# Designing a minibinder against a Lactobacillales minor capsid protein

Target, a minor capsid protein from Lactobacillales: MVSFKPIPKKLLIHEVSYIPPEKEGDGSIGGNTDQEPKIIKRVRFNPNHKLIKKPGNVESFTTGVLFIDSVNSAPFISPAEGGTIVFNGRKLKVLECKEAYTDQVEVHHLEVMLQ

Starting binder: SNYNKILSEKDFEEIMNELYESAKEAIEKGVSIEEYLDSQKLLLANALTSKQRRRFDQLLRKLRKMAEEAANQ

In silico complex, binder last:
């Protein structure tokens, strides 16, 4: 077993809002889907403009990467592809949520690719 | 909300020491360090002075060499 430390709180200086993607085909009368934003505290957003490759030869351009730590972030939730992260009034689309592991079965942290 | 905060020298040293010890332990146990190092590069991308980044890059090269040498035993 390798002892990888949590992401230090001194690096987790940001706060974001997460809006889950709308459920497809829910059939609700009125058509209103109220997705309550979830505040995620103690995260880190790093601007990063690079090309990423997704399964099926799909390519997307990121605006940045959001780090969410399993121990030090609150809450520890995994943003879904197609959801929205709001950071400093900027709305960013979740392209991918990568789970980073150590040698253990539990997720160490999340790297959320945003556009 | 400021998303560009530079580490103090004390915090930088602490983080580098923890990184080194974690990677060294992984190498000793035959656990790959490449994903861990890649994550650390992304995590610290906007947190380092130029001097700190040069020192960080030197540490990464050292660790990758250690891993290569361990794999050749």
């Amino acid at each position: 077993m390798v002892s990888f430390k949590p992401i230090p709180k001194k690096l987790l200086i940001h706060e974001v809002s997460y809006i889950p993607p709308e459920k497809e085909g829910d059939g609700s009368i009125g058509g209103n889907t109220d997705q309550e934003p979830k505040i995620i505290k103690r995260v880190r957003f790093n601007p990063n403009h690079k090309l990423i490759k997704k399964p099926g030869n799909v390519e997307s351009f990121t605006t940045g990467v959001l780090f969410i730590d399993s121990v030090n972030s609150a809450p520890f939730i995994s943003p879904a592809e197609g959801g929205t992260i709001v950071f400093n009034g900027r709305k960013l689309k979740v392209l991918e949520c990568k789970e980073a592991y150590t040698d253990q079965v539990e997720v160490h942290h999340l790297e959320v690719m945003l556009q | 909300s400021n998303y560009n905060k530079i580490l103090s020298e004390k915090d930088f040293e602490e983080i580098m020491n923890e990184l080194y010890e974690s990677a060294k332990e992984a190498i000793e146990k035959g656990v790959s360090i490449e994903e861990y190092l890649d994550s650390q590069k992304l995590l610290l991308a906007n947190a380092l002075t130029s001097k700190q980044r040069r020192r960080f890059d030197q540490l990464l090269r050292k660790l990758r060499k250690m891993a290569e040498e361990a794999a050749n035993q």

All structures and binding outcomes here are computed predictions, not laboratory measurements.

## L43→E

Binder L43, in helix 2, packs against target I7, L11 and F67 and makes a backbone hydrogen bond to target N46. In which direction does L43→E shift affinity relative to the parent, meaning the best design so far?

Result: Sharply downward, by prediction. The mutant cannot be placed on the target with confidence. Burying a charge among these hydrophobic side chains is probably very costly.

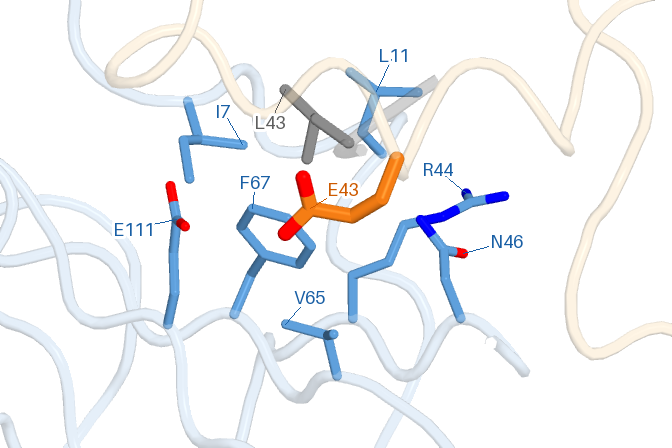
L43→E laid onto the parent's pose near target I7, L11 and F67, with the old side chain gray, the new one orange and target residues blue. In every panel, a dashed line is a polar contact in that particular model; some don't hold up in repeat predictions, and the text doesn't count them.

## S1→Y + A26→Y

Binder S1 has no steady target contact, while A26 in helix 1 rests against target V2. If the budget covers only mutants that improve binding, does S1→Y + A26→Y qualify?

Result: It doesn't; predicted binding falls steeply. Y1 finds no partner. Y26 reaches target F4 and the Y101 backbone, but binder S22 and K29 lose their hydrogen bonds to the target's N-terminal backbone, and Y36 leaves F4. The large ring may displace this stretch of the target, though its effect is not isolated.

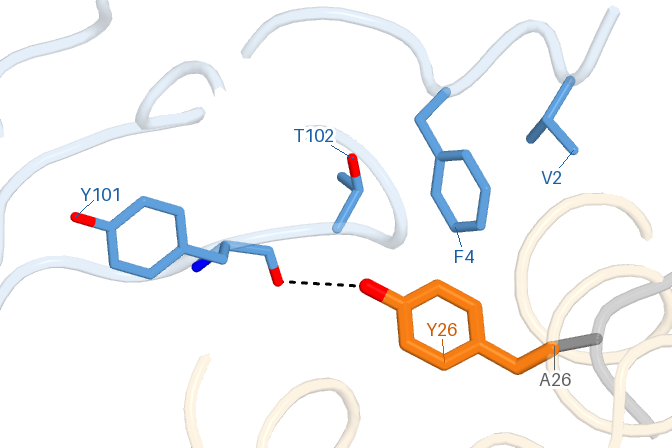
A26→Y with target V2, F4 and Y101.

## L43→F + N46→R

Binder L43 sits against target I7, L11 and F67, and the binder's loop residue N46 only grazes target R44, N46 and P47. Should L43→F + N46→R be a priority to make?

Result: No; modelled binding falls. F43 adds contacts with target L12 and R44, and R46 hydrogen-bonds to the target P47 backbone, but binder L44 loses target L11. The ring may crowd its neighbor, or the arginine may be unwelcome near target R44.

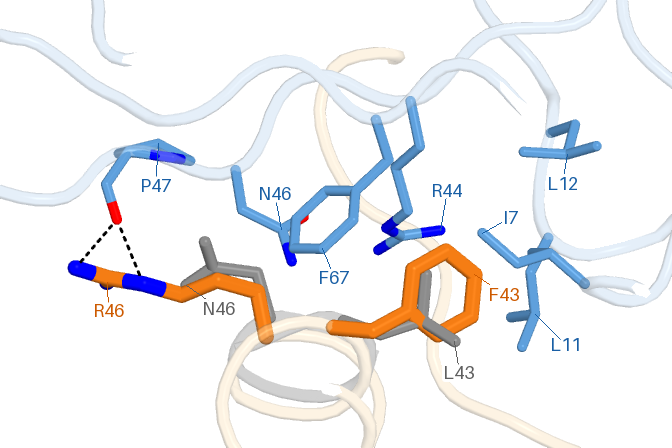
L43→F + N46→R with target I7, L11, L12, R44, P47 and F67.

## L44→H

Binder L44, in helix 2, leans on target L11. A colleague thinks L44→H binds more poorly than the parent. Is that so?

Result: Yes, the prediction agrees. H44 still touches target L11, and binder L43 gains target R44, but a polar imidazole is probably a poorer partner for a leucine.

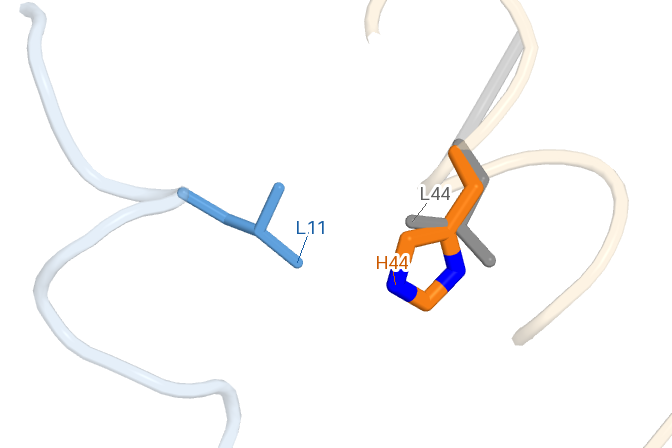
L44→H with target L11.

## E25→S + S39→K

Binder E25, in helix 1, lies against target V2 and hydrogen-bonds to the S3 backbone. Binder S39, in helix 2, hydrogen-bonds to target E111. Which way does E25→S + S39→K move affinity?

Result: Far downward, as computed. K39 forms a salt bridge with target E111 and touches A100 and H109. However, S25 has no steady contact, and binder S22 and K29 lose their bonds to the target backbone. A looser hold on the target's N-terminus may outweigh the new bridge, although either change could be responsible.

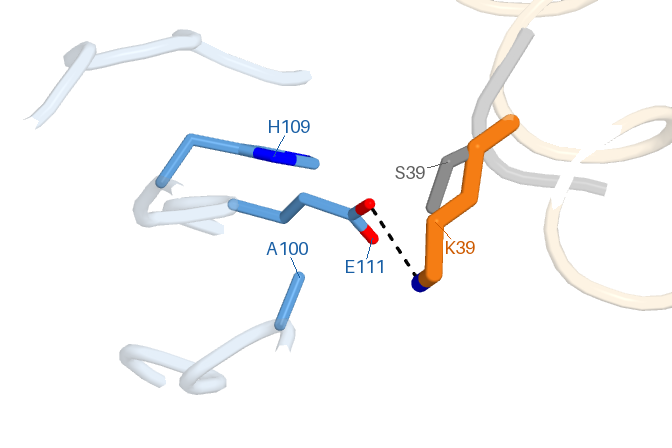
S39→K with target A100, H109 and E111.

## S1→E + L42→P

Binder S1 has no lasting partner. L42, in helix 2, touches target F67 and bonds through its backbone to target N46. With funds only for better binders, does S1→E + L42→P make the cut?

Result: No; binding is expected to drop. E1 stays unengaged and P42 keeps the leucine's contacts, but binder E25 and S39 lose their hydrogen bonds to target S3 and E111. Proline may distort the helix, though it is not tested alone.

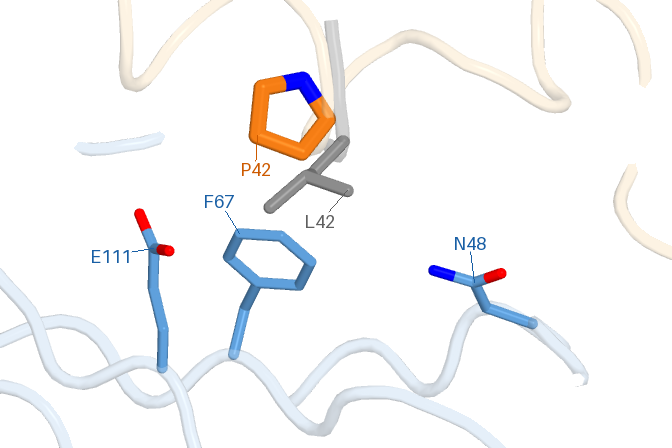
L42→P with target N48, F67 and E111.

## N2→D + L42→M

Binder N2, in the opening loop, makes a backbone hydrogen bond to target H14, and L42 contacts target F67 and N46. Does N2→D + L42→M deserve priority?

Result: Not particularly; predicted binding is about the same. D2 lets go of target H14, while M42 keeps the old contacts and also reaches target E111. Flexible, hydrophobic methionine seems a fair substitute for leucine, unless the two changes offset each other.

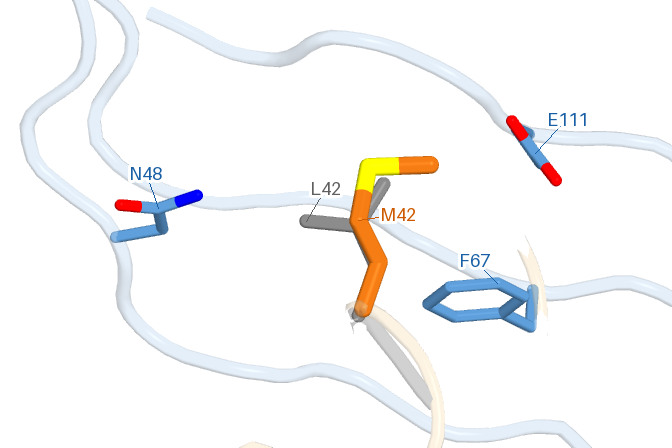
L42→M with target N48, F67 and E111.

## S39→Q

Binder S39 hydrogen-bonds to target E111. Is a colleague right to suspect that S39→Q weakens binding?

Result: No, modelled binding is comparable. Q39 gives up the bond and lies against target H109 instead. The serine's bond appears dispensable, or at least replaceable by this contact.

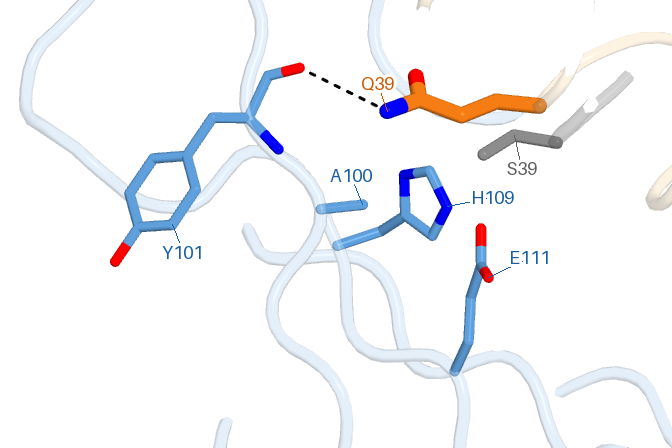
S39→Q with target H109 and E111.

## V31→M + A45→S

Binder V31, in the loop after helix 1, touches target V2, and A45 in helix 2 brushes target N46. Does V31→M + A45→S move affinity up or down?

Result: Neither; affinity is predicted to stay roughly level. M31 keeps target V2 and extends to D103, S45 remains marginal, and binder S39 gains a hydrogen bond to target H109. These added contacts may be too exposed to matter much.

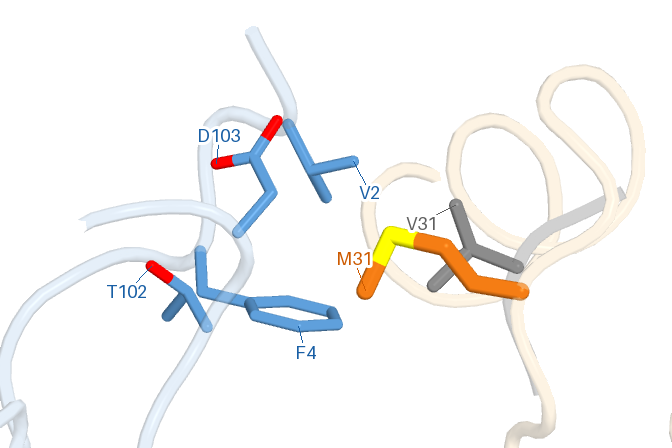
V31→M with target V2, F4 and D103.

## E25→H + A47→F

Binder E25 holds target V2 and the S3 backbone, while loop residue A47 hardly reaches target L11 and R44. If only improvements can be funded, is E25→H + A47→F eligible?

Result: It isn't; computed binding is much weaker. F47 settles against target R44, but H25 has no steady contact. Binder A26 and K29 lose target V2 and M1, and binder I15 loses target P8. As in the E25→S mutant, the target's N-terminus comes loose, which suggests a role for the glutamate without clearing F47 of blame.

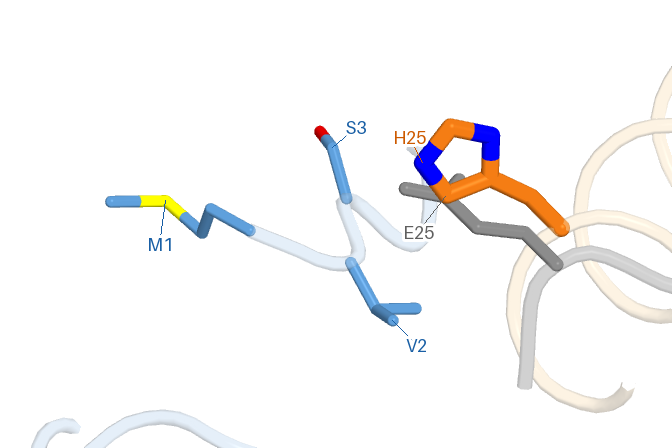
E25→H with target M1, V2 and S3.

## E14→D + A45→D

Binder E14, in helix 1, forms a salt bridge with target K10, and A45 has only a glancing contact with target N46. Should E14→D + A45→D move up the queue?

Result: There is no special reason; expected binding hardly changes. The shorter D14 scarcely reaches target K10, and D45 only skims target R44 and N46. The lost bridge may matter little because binder D11 also pairs with K10.

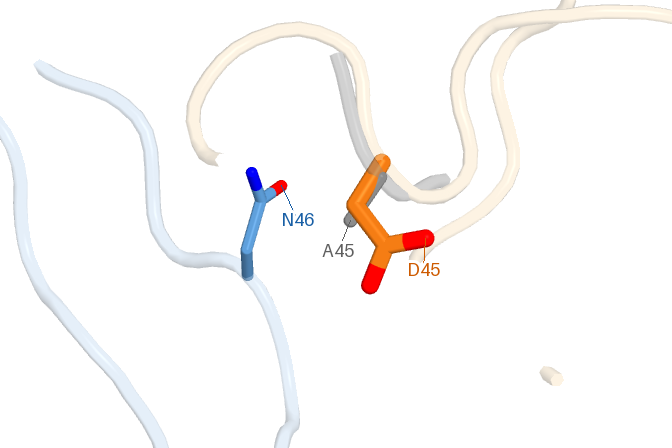
A45→D with target N46.

## Y36→R + L42→Y

In helix 2, binder Y36 packs against target F4, and L42 meets target F67 and N46. A colleague expects Y36→R + L42→Y to bind less well than the parent. Does that hold?

Result: Yes, predicted binding is weaker. Both new residues keep the old partners, but binder I15 loses target L11 and E25 loses its bond to target S3. Arginine may suit F4 less well than an aromatic ring does, or Y42 may be too bulky.

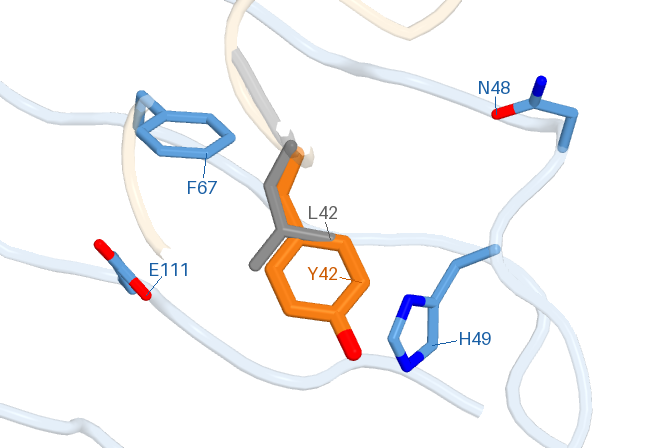
L42→Y with target H49, F67 and E111.

## N46→S

Binder N46 lies just within reach of target R44, N46 and P47. What direction does affinity take with N46→S?

Result: Neither direction; modelled affinity is much the same. S46 hydrogen-bonds to target R44 and N46, while binder I15 slips off target P8. Such bonds may gain little over those the same groups make with water.

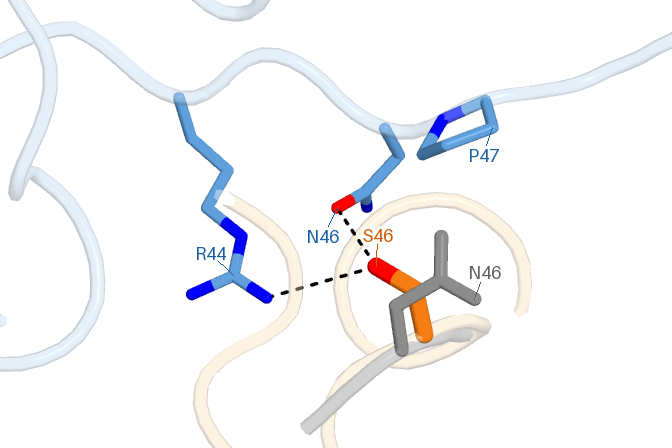
N46→S with target R44, N46 and P47.

## S22→D + I33→V

Binder S22, in helix 1, touches target F4 and hydrogen-bonds to the S3 backbone. Binder I33, in helix 2, has no steady target contact. On a budget reserved for gains, does S22→D + I33→V qualify?

Result: It does; predicted binding rises, and this mutant becomes the parent. D22 keeps target F4 and engages target K5 through a backbone hydrogen bond and a salt bridge, although binder E25 loses its bond to S3. V33 stays off the target, so the charge pairing is the likelier cause, though it is not isolated.

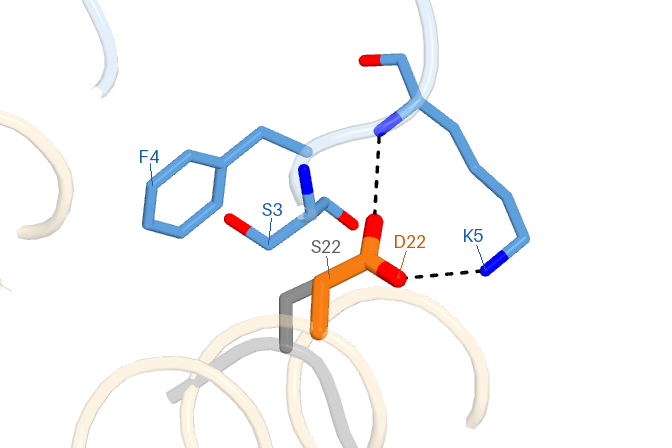
S22→D with target S3, F4 and K5.

## D38→R

Binder D38, in helix 2, makes no lasting contact with the target. Is D38→R worth prioritizing?

Result: Yes; computed binding improves, and R38 joins D22 and V33 in the parent. R38 forms a salt bridge with target E111, at the price of lying near the positive target K98. Binder E35 now pairs with K98, which may ease that repulsion, and binder N46 bonds to the target P47 backbone. The gain probably comes from this network of complementary charges.

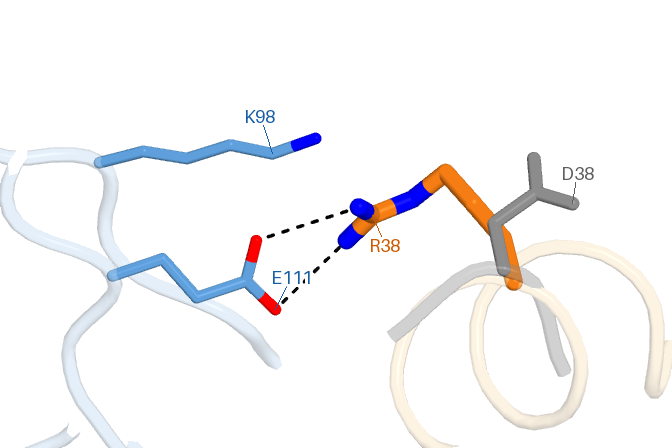
D38→R with target K98 and E111.

## D22→E + R38→F

Binder D22 engages target F4 and K5, and R38 pairs with target E111 near K98. A colleague believes D22→E + R38→F binds more poorly than the parent. Is that true?

Result: Yes, and the predicted loss is large. E22 keeps target F4 and the K5 backbone bond but not the salt bridge, while F38 has no steady contact. Binder S39 and L42 also lose target H109 and V65. Removing the charge pairing at both sites plausibly explains the drop.

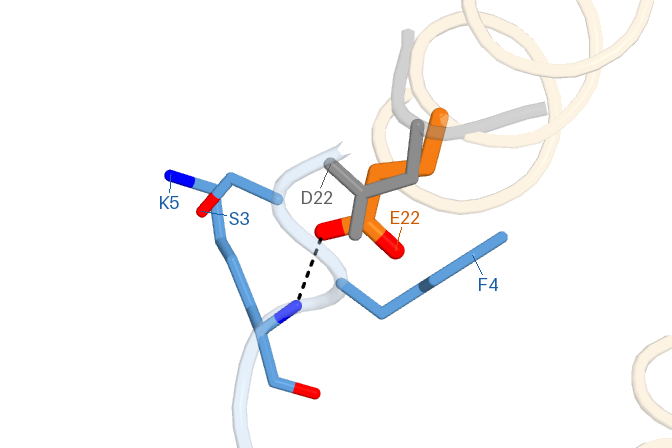
D22→E with target S3, F4 and K5.

## Y36→E + R38→L

Binder Y36 rests on target F4, and R38 bridges to target E111. Where does Y36→E + R38→L take affinity?

Result: Downward, in the prediction. E36 still touches target F4, but L38 finds no partner, and binder S39, L42 and N46 lose contacts with target H109, V65 and P47. Leucine cannot replace the salt bridge, and a charge may be a poor neighbor for F4; their shares of the loss are unknown.

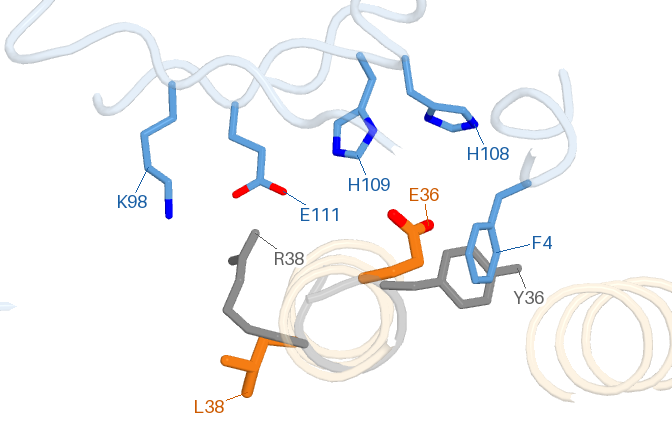
Y36→E + R38→L with target F4, K98 and E111.

## L42→Y

In the current parent, binder L42 nestles against target V65 and F67 and keeps its backbone bond to target N46. Does L42→Y alone earn a place in a budget for stronger binders?

Result: It doesn't; modelled binding declines. Y42 retains target F67 and N46 and hydrogen-bonds to target K50, but loses V65. Together with the tolerated methionine, this suggests the site prefers a flexible aliphatic chain to a rigid ring.

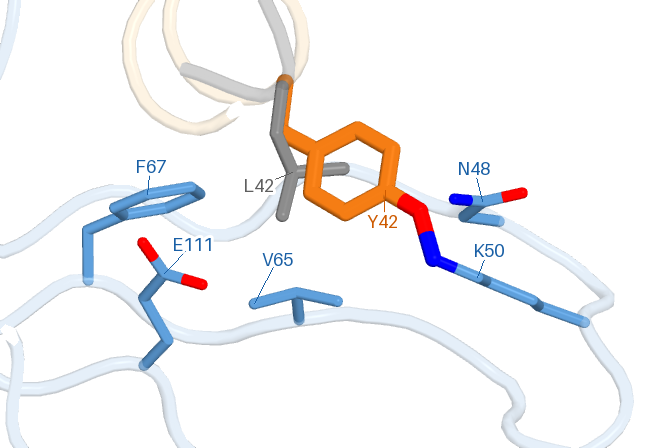
L42→Y with target K50, V65 and F67.

## K5→M + I15→V

Binder K5, in the opening loop, makes only slight contact with target I13 and R44. Binder I15, in helix 1, packs against target K10 and L11. Should K5→M + I15→V be given priority?

Result: Yes; predicted binding rises, and both changes are kept. M5 packs against target I13, V15 retains only target K10, and binder S39 loses its bonds to target H109 and E111. Methionine probably suits I13 better and removes a positive charge near target R44, but neither change is tested alone.

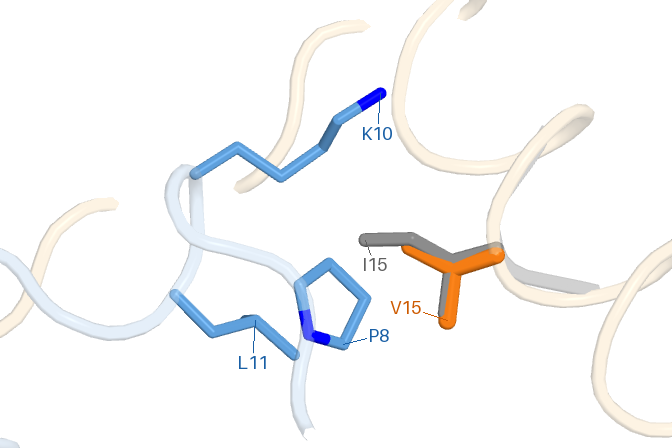
I15→V with target P8, K10 and L11.

## The final design

The best design overall carries K5→M + I15→V + S22→D + I33→V + D38→R. It is predicted to bind far better than the starting binder, with a confidently modelled interface.

Final binder: SNYNMILSEKDFEEVMNELYEDAKEAIEKGVSVEEYLRSQKLLLANALTSKQRRRFDQLLRKLRKMAEEAANQ

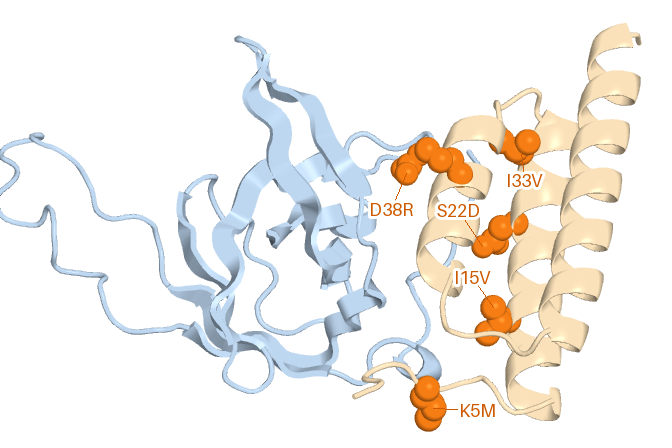
The final complex, with the target pale blue, the binder pale orange and the side chains that differ from the start as orange spheres.

## What this target wants

The predictions favor a hydrophobic center of medium-sized aliphatic side chains: binder L42, L43 and L44 against target I7, L11 and F67. Single changes argue against tyrosine at 42, a negative charge at 43 and histidine at 44. In the binder's opening loop, Y3, M5 and L7 extend the packing to target F87, I13 and L11.

They also favor a close hold on the target's N-terminus, with binder E25, A26, K29 and V31 around target V2 and Y36 on target F4. Mutants that replace E25, enlarge A26 or put a charge at 36 all fare worse, though each carries a second change.

Around these patches, the predictions favor matched charges: binder D22 with target K5, R38 with target E111, E35 with target K98, and D11 with target K10. R38 has the most direct support, and mutants that make it hydrophobic lose ground. Binder positions 14, 39, 45 and 46 tolerate some polar substitutions. Extra contacts there bring no predicted gain, so they are not worth disturbing the hydrophobic center or the hold on the target's N-terminus.